Side-chain swaps in a nanobody against a Sporocytophaga lipocalin-like protein

The target is a lipocalin-like domain-containing protein from Sporocytophaga, or possibly one domain of it: MKLKLTLLALSGLLVFAGCKKDKDDDATPSNPPQNTNTKELLVGKNWKLTGAKAFLGDSIDVYNNPLYATYVDCYKDDIITYSEQGTYALNDGDKTCSPALQTSGTWELSADQKTLFMDKGTESERTFNITSITSTTLIANTAFDTDFGPVQAKGTFTAQ

The starting binder is a nanobody: DVQLVESGGGLVQAGGSLGLSCAASGTISAIISTGWYRQAPGKQREMVATSMSGIINRYADSAKGRFTISRDNAKNTVYLQMNSLKPEDTAVYYCNYIVPAGPFKTIKYWGQGTQVTVSS

The predicted pose of the binder on its target:
């Protein structure tokens, strides 16, 4: 179920906008542990891939499953940093992938800070829909091209 | 840099068989997926067969039961065995590889194409 229908059915009319009300809405700005400033959490940290799933009908653990882990093996020790000025750097140390990785580019967030665009406007453009970001953990959904069409994926990055 | 080279094309009579191969020059750490595509004159390129991880294969309806995609990971080579060929299989056949190029980033490589001509 369901979907959007229930949400609509419950909204009364008038006072919603102004009052949100009241005590209840107002009374507990219960602080979910989430931070609403994604840029502040993202910038200046060393982010490392620590989990990866692909969705091909079922969820496939690409990070740990030996049938698929070779897809990410050469990235597992790589560090991504995001600058305040809208650039990123990928540091792969001495470990190399073939073909060689793109080690720098641009990043920006959507206005609501829920979407991370990397290399926007280029052939390398990638879009990440952020589902969670904390001081230590970034979880985002994305897609990558395959001969089966785009495959949905989830990445987990951990600040080092 | 990586270049893909198809081979095995040529002229064959209807009902015959032909094996195509697609080899990568250069080093590739991993292959996410591969595919064979074809383009007949005046037509759009269409998928013929695709493979992910060498485990999950898909075929166009026109190819099912007649064509088999396979690969040799040690040689970074992908094959298309085509049996029971028909004149409508006449086309330039292209292979591609999709390889990892960063976290959730891919690069797609295409071969130059190889002509398959099926005569009646």
């Amino acid at each position: 179920m369901k979907l959007k229908l229930t949400l609509l059915a419950l909204s009364g009319l008038l006072v919603f906008a102004g009052c949100k009300k009241d005590k209840d809405d107002d009374a507990t700005p219960s602080n979910p542990p989430q931070n609403t400033n994604t840029k502040e959490l993202l910038v200046g940290k060393n982010w490392k891939l620590t989990g990866a799933k692909a969705f091909l009908g079922d969820s496939i653990d690409v990070y740990n499953n030996p049938l698929y882990a070779t897809y990410v093996d050469c990235y597992k020790d790589d560090i991504i940093t995001y600058s305040e000025q809208g650039t990123y750097a990928l540091n792969d140390g001495d470990k190399t992938c073939s073909p060689a990785l793109q080690t720098s580019g641009t990043w920006e967030l959507s206005a609501d800070q829920k979407t991370l665009f990397m290399d926007k406007g280029t052939e390398s453009e990638r879009t990440f829909n952020i589902t969670s970001i904390t001081s230590t953990t970034l979880i985002a959904n994305t897609a990558f091209d395959t001969d089966f069409g785009p495959v949905q994926a989830k990445g987990t990055f951990t600040a080092q | 840099d990586v270049q893909l080279v198809e081979s095995g094309g040529g002229l064959v009579q209807a009902g015959g068989s032909l094996g195509l191969s697609c080899a990568a020059s250069g080093t590739i750490s991993a292959i996410i997926s591969t595919g064979w595509y074809r383009q007949a004159p005046g037509k759009q390129r269409e998928m013929v067969a695709t493979s992910m991880s060498g485990i999950i294969n898909r075929y166009a309806d026109s190819a099912k039961g007649r064509f088999t995609i396979s690969r040799d990971n040690a040689k970074n080579t992908v094959y298309l065995q085509m049996n029971s060929l028909k004149p409508e299989d006449t086309a330039v056949y292209y292979c591609n590889y999709i390889v990892p190029a960063g976290p959730f980033k891919t690069i797609k490589y295409w071969g130059q194409g190889t002509q398959v001509t099926v005569s009646s």

The site has three main parts. The target's Asp147 and Phe148 sit on a loop, with the binder's Ser33, Thr34, Tyr37 and Asn96 hydrogen bonding to the aspartate. A patch around the target's Tyr68 and Tyr71 meets CDR1 and CDR2, and a largely hydrophobic surface on its strands receives the tip of CDR3. Numbering runs sequentially along each chain and follows no antibody scheme. All structures and binding effects here are computed, not measured.

1. We begin by swapping Met52 to Val in CDR2 of the binder. The methionine lies against the target's Leu56, Thr146 and Phe148. Owing to this swap, the complex is predicted to weaken greatly, so the starting sequence remains the working design. The variant has no reliable pose from which to read contacts. Valine is short and branches close to the backbone, so it may be unable to fill the space among those three residues.

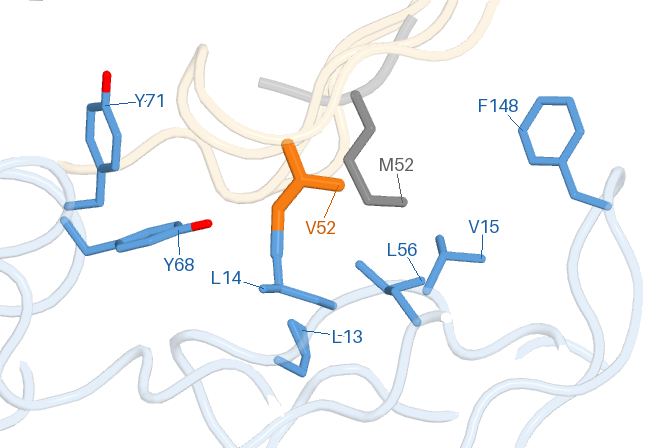
Met52 to Val, with the old side chain in gray, the new one in orange, and target residues including Leu56, Tyr68, Tyr71 and Phe148 in blue. In every panel, a dashed line is a polar contact in that particular model; the description keeps to bonds found in a majority of the models.

2. This round pairs Thr34 to Ser in CDR1 with Ser53 to Phe in CDR2. Thr34 bonds through its backbone to the target's Asp147, while Ser53 touches the target's Tyr68 and hydrogen bonds to Tyr71. The computed verdict is an improved binder, and both swaps enter the working design. Ser34 keeps the backbone bond. Phe53 spreads across the target's Leu56, Val62, Tyr68 and Tyr71, and its backbone bonds to Tyr71. Burying a ring in this nonpolar patch is a plausible source of the gain, though the effects of the two swaps cannot be separated.

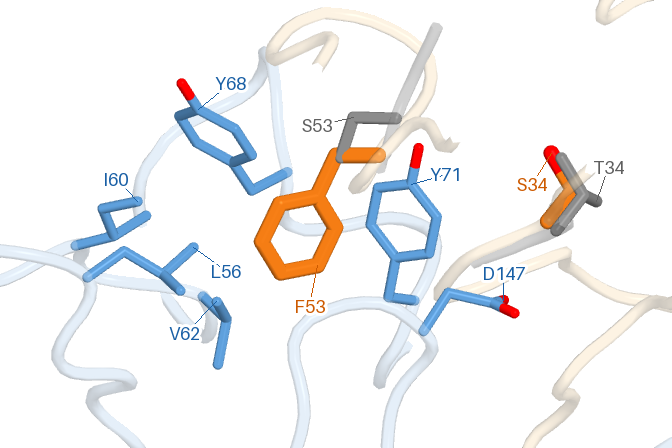
Thr34 to Ser and Ser53 to Phe, with the target's Leu56, Val62, Tyr68, Tyr71 and Asp147.

3. Next is Ile56 to Arg in CDR2, where the isoleucine rests on the target's Phe148. The predicted binding call is a large loss, and Ile56 stays. The arginine forms a salt bridge with the target's Asp58 and a hydrogen bond to the backbone of its Leu56, but leaves Phe148. The binder's Ser33 also loses its hold on the target's Asp147. The new polar contacts probably cannot repay what is given up around that loop.

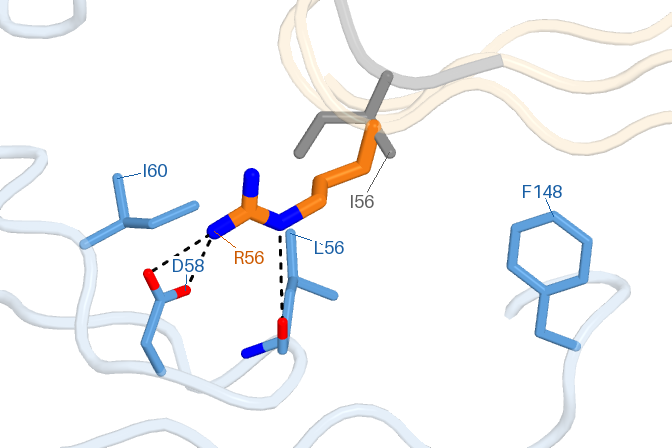
Ile56 to Arg, with the target's Leu56, Asp58, Ile60 and Phe148.

4. Ser33 to Ala in CDR1 comes together with Asn96 to Tyr in CDR3. Both original residues hydrogen bond to the target's Asp147, and Ser33 also engages its backbone. With these swaps the modelled complex weakens sharply, and neither is kept. Tyr96 still bonds to the aspartate, but Ala33 makes no lasting contact, the pose shifts, and the binder's Ser34 loses its backbone bond. The missing hydroxyl, the bulk of the tyrosine, or both could be responsible.

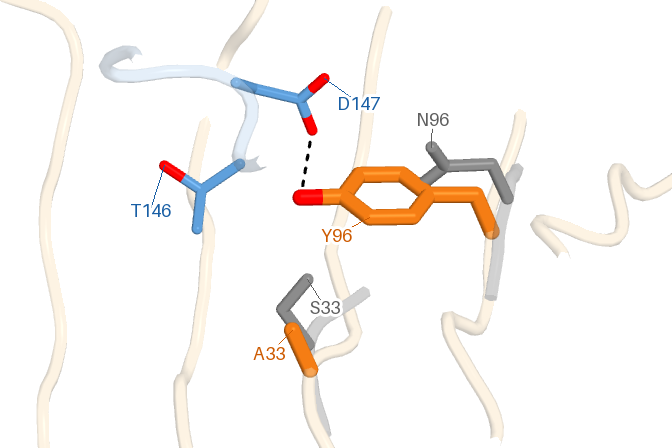
Ser33 to Ala and Asn96 to Tyr, with the target's Thr146 and Asp147.

5. Phe53 to Val replaces the binder's ring over the target's Leu56, Val62, Tyr68 and Tyr71. The verdict on this variant is a predicted impairment, so Phe53 remains. Valine holds on to the two tyrosines but reaches neither Leu56 nor Val62. This suggests that being hydrophobic is not enough here, and that the side chain must also span the patch.

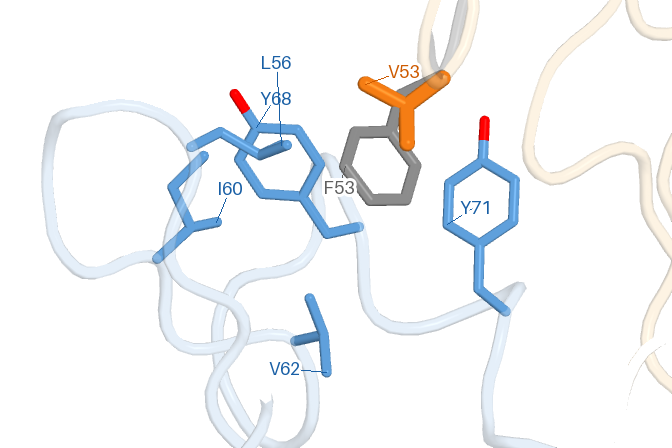
Phe53 to Val, with the target's Leu56, Ile60, Val62, Tyr68 and Tyr71.

6. In CDR3 we come to Lys105 to Leu. The lysine hydrogen bonds to the target's Gln102 and Ser124 and lies against Ser124 and Arg126. The computed call is a gain, and Leu105 joins the working design. Leucine packs against all three residues without those hydrogen bonds. Taking a positive charge away from the target's Arg126 while keeping a nonpolar contact may be what helps. Contacts also rearrange elsewhere, with the binder's Pro103 trading the target's Ile80 for Leu90, so the effect need not be purely local.

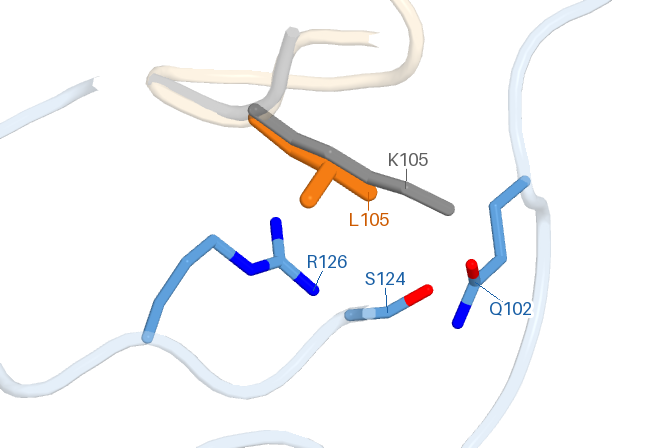
Lys105 to Leu, with the target's Gln102, Ser124 and Arg126.

7. Gly102 to Pro changes a CDR3 residue that only grazes the target's Tyr75 and Leu101. The swap is expected to weaken the complex and is dropped. Proline finds the target's Leu90 and Cys97, but its neighbours each give something up: the binder's Ala101 loses a backbone bond to Gln102, Pro103 leaves Tyr75, and Phe104 leaves Ala52 of the target. Glycine probably permits a loop shape that the more restricted proline distorts.

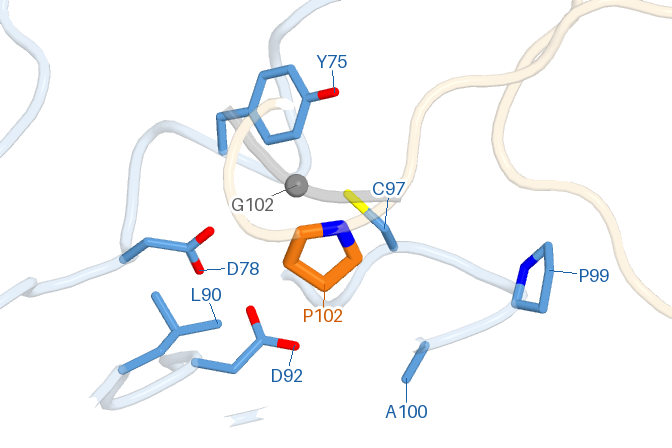
Gly102 to Pro, with target residues including Tyr75, Leu90, Cys97 and Pro99.

8. This round combines Ser33 to Lys with Phe53 to Ile in the binder. The serine holds the target's Asp147, and the phenylalanine covers the patch around its Tyr68 and Tyr71. The predicted verdict is a severely impaired binder, and the working design is unchanged. No trustworthy pose emerges. A lysine near an aspartate looks attractive on paper, but it may be too long for the serine's place, and isoleucine may cover too little of the patch. Neither swap can be blamed alone.

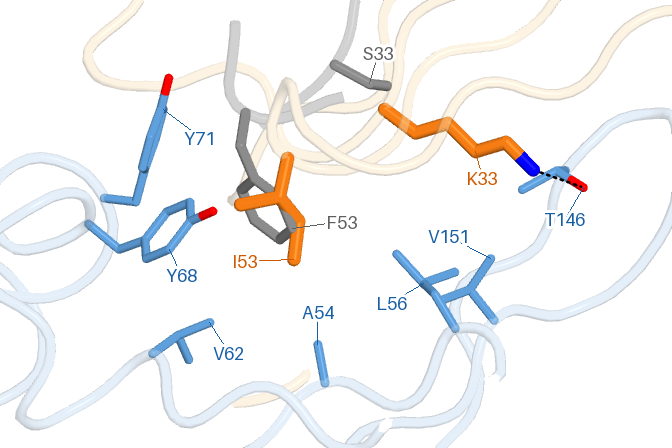
Ser33 to Lys and Phe53 to Ile, with target residues including Leu56, Val62, Tyr68, Tyr71 and Thr146.

9. Phe53 to Met puts a flexible chain where the binder's ring meets the target's Leu56, Val62, Tyr68 and Tyr71. The modelled binding call is a heavy loss, and Phe53 is retained. Of those four residues, methionine contacts only Tyr71. Taken with the valine result, this suggests that the patch prefers a broad, rigid aromatic face, for which length alone is no substitute.

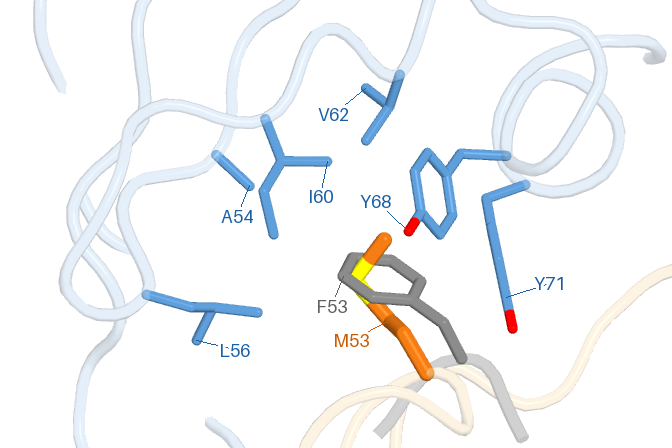
Phe53 to Met, with target residues including Leu56, Val62, Tyr68 and Tyr71.

10. Ala30 to Gln in CDR1 is paired with Gly54 to Val in CDR2. Ala30 sits against the target's Tyr71, which Gly54 just brushes. Owing to the pair, the computed complex weakens, and both are set aside. Gln30 packs against the target's Thr70 and Tyr71 and bonds to the Thr70 backbone, while Val54 remains marginal. The binder's Pro103 loses a backbone bond to the target's Arg126, but the contacts at the swapped positions do not explain the result.

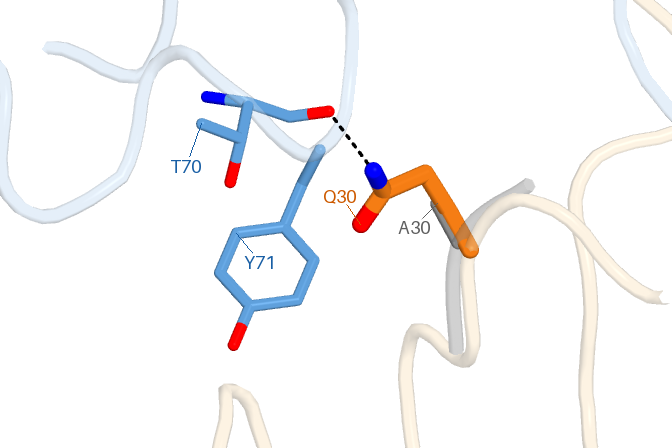
Ala30 to Gln, with the target's Thr70 and Tyr71.

11. Thr50 to Ser removes one methyl group from a CDR2 residue that touches the target's Asp147 and Phe148. The verdict is a binder predicted to be weaker, so Thr50 stays. Serine keeps the contact with Phe148 and loses the one with Asp147. The methyl probably fills a small space against the target loop.

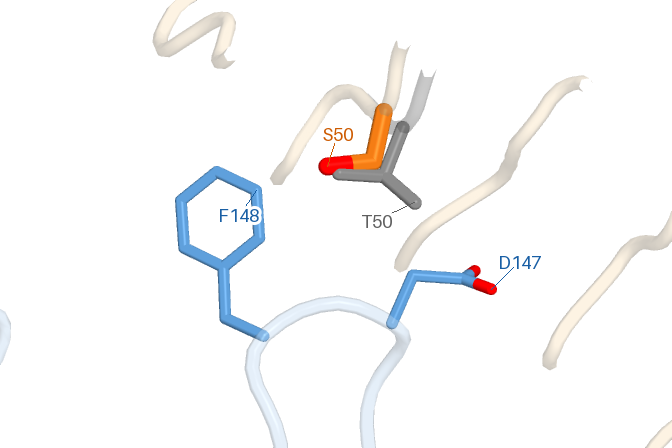
Thr50 to Ser, with the target's Asp147 and Phe148.

12. At the tip of CDR3 the swap is Phe104 to Leu. The ring nestles among the target's Leu49, Ala52, Phe128, Thr142, Ala153, Gly155 and Phe157. The call is a large predicted loss of binding, and Phe104 is kept. Leucine reaches only Phe128 and Thr142. The small alanines and glycine appear to leave a hollow on the strands that a phenyl ring fills and leucine leaves partly empty.

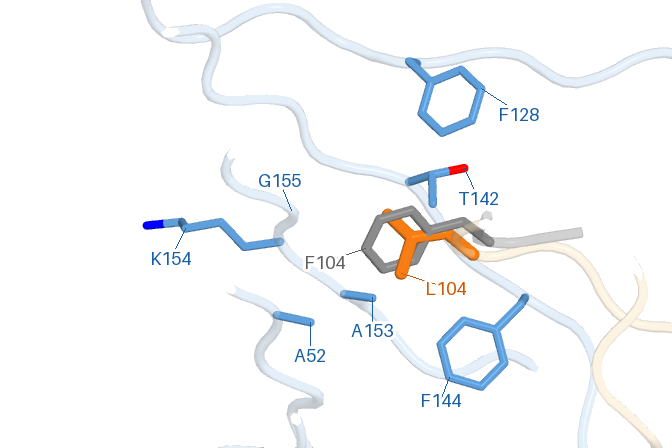
Phe104 to Leu, with target residues including Ala52, Phe128, Thr142, Ala153 and Gly155.

13. Pro100 to Asp alters a CDR3 residue in light contact with the target's Tyr71, Tyr75 and Leu101. With this swap the complex is predicted to become much weaker, and the proline stays. The aspartate hydrogen bonds to both tyrosines, yet the binder's Ser33 comes away from the target's Asp147. Proline may matter mainly for shaping the loop, and a charge among these aromatic residues may also be costly to strip of water.

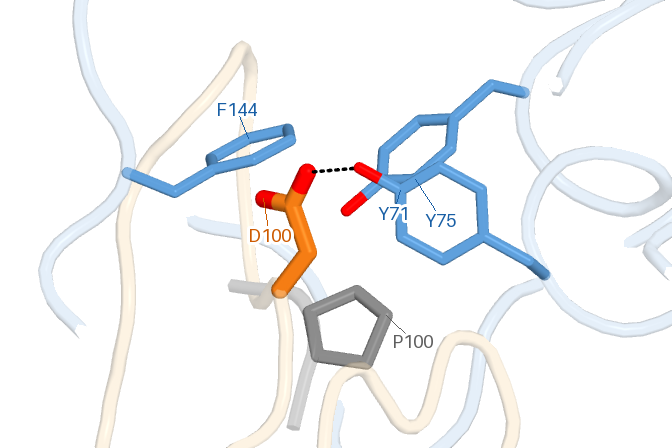
Pro100 to Asp, with the target's Tyr71, Tyr75 and Phe144.

14. Ser33 to Ile replaces the CDR1 residue that bonds to both the side chain and the backbone of the target's Asp147. The computed verdict is a greatly impaired binder, and the swap is discarded. Isoleucine touches the target's Thr146 instead, and the binder's Ser34 and Asn96 also lose their bonds to the aspartate. As a single swap, this is the clearest sign that position 33 needs to be small and polar for the surrounding network to hold.

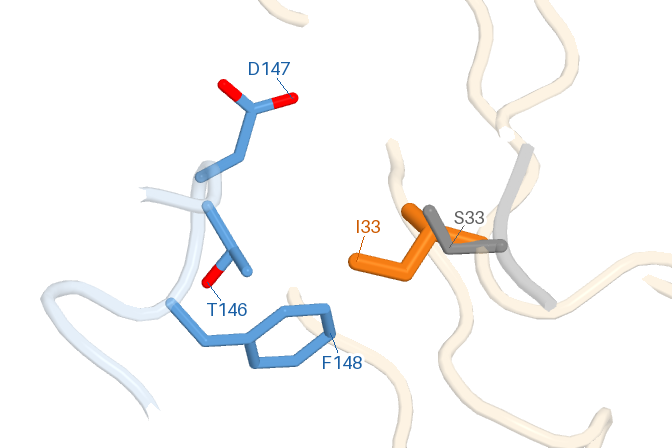
Ser33 to Ile, with the target's Thr146, Asp147 and Phe148.

15. Met52 to Leu returns to the CDR2 position among the target's Leu56, Thr146 and Phe148. The predicted binding call is a gain, and Leu52 enters the working design. Leucine touches the same three residues, while the binder's Phe53 gives up the target's Leu56, so the contacts alone do not explain the improvement. Leucine may offer the reach that valine lacks, with less flexibility to lose on binding than methionine.

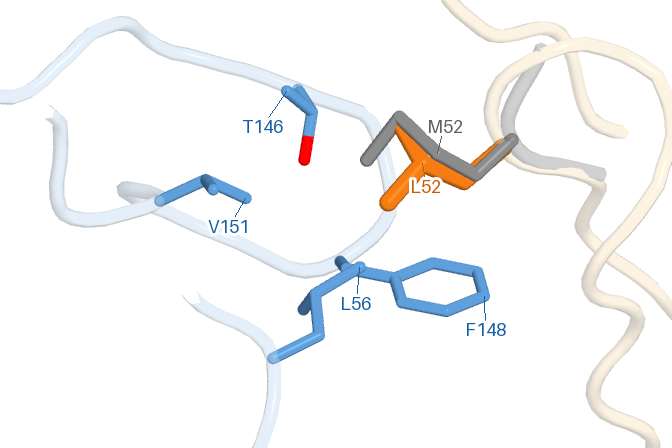
Met52 to Leu, with the target's Leu56, Thr146, Phe148 and Val151.

16. Thr27 to Pro in CDR1 comes with Ile98 to Leu in CDR3. Thr27 rests on the target's Ser98, and Ile98 on the target's Thr146 and Asp147. Owing to these swaps, the modelled complex weakens greatly, and neither is carried forward. Pro27 keeps its contact, but Leu98 only skims the target's Asp145 and Thr146. The binder's Ser33 again releases the target's Asp147, even as the binder's Lys108 gains a salt bridge to it. Looser packing at position 98 or a reshaped CDR1 could each account for this.

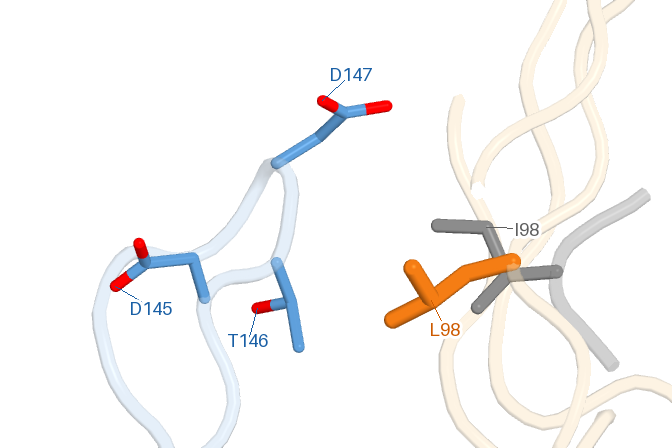
Ile98 to Leu, with the target's Asp145, Thr146 and Asp147.

The best design is the one from round 15, carrying Thr34 to Ser, Met52 to Leu, Ser53 to Phe and Lys105 to Leu. It is predicted to bind far better than the start, and its interface is modelled with confidence.

Its sequence is: DVQLVESGGGLVQAGGSLGLSCAASGTISAIISSGWYRQAPGKQREMVATSLFGIINRYADSAKGRFTISRDNAKNTVYLQMNSLKPEDTAVYYCNYIVPAGPFLTIKYWGQGTQVTVSS

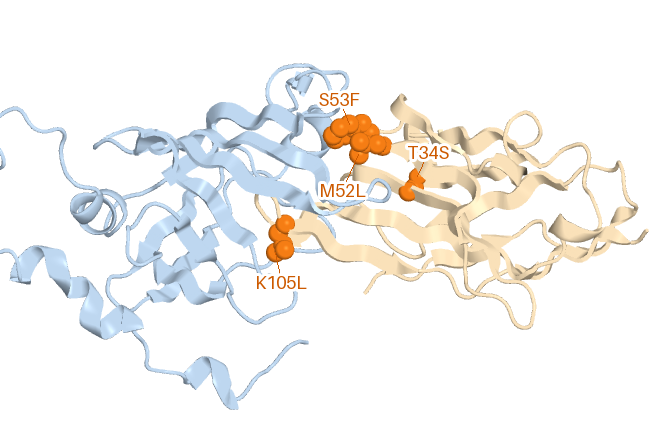
The whole final complex, with the target in pale blue, the binder in pale orange, and the side chains that differ from the start as orange spheres.

The predictions favor a binder that keeps its hydrogen bonds to the target's Asp147. That means a small polar serine at 33, supported by the backbone of 34 and by Tyr37 and Asn96, with Thr50 and Ile98 packed alongside. Around this polar centre they favor closely fitted nonpolar side chains: leucine at 52 and isoleucine at 56 against the target's Phe148, phenylalanine at 53 across its Val62, Tyr68 and Tyr71, and phenylalanine at 104 in the hollow on its strands. In CDR3 they also prefer leucine to lysine at 105, beside the target's Arg126, and retain Pro100 and Gly102, probably for loop shape.

They argue against aliphatic replacements for either phenylalanine, against shortening the binder's 50 to serine or 52 to valine, and against bulk at 33. They also warn against judging a swap by the polar contacts it adds: arginine at 56 and aspartate at 100 both make new bonds, yet both variants lose the grip of Ser33 on the target's Asp147 and are predicted to bind much less well.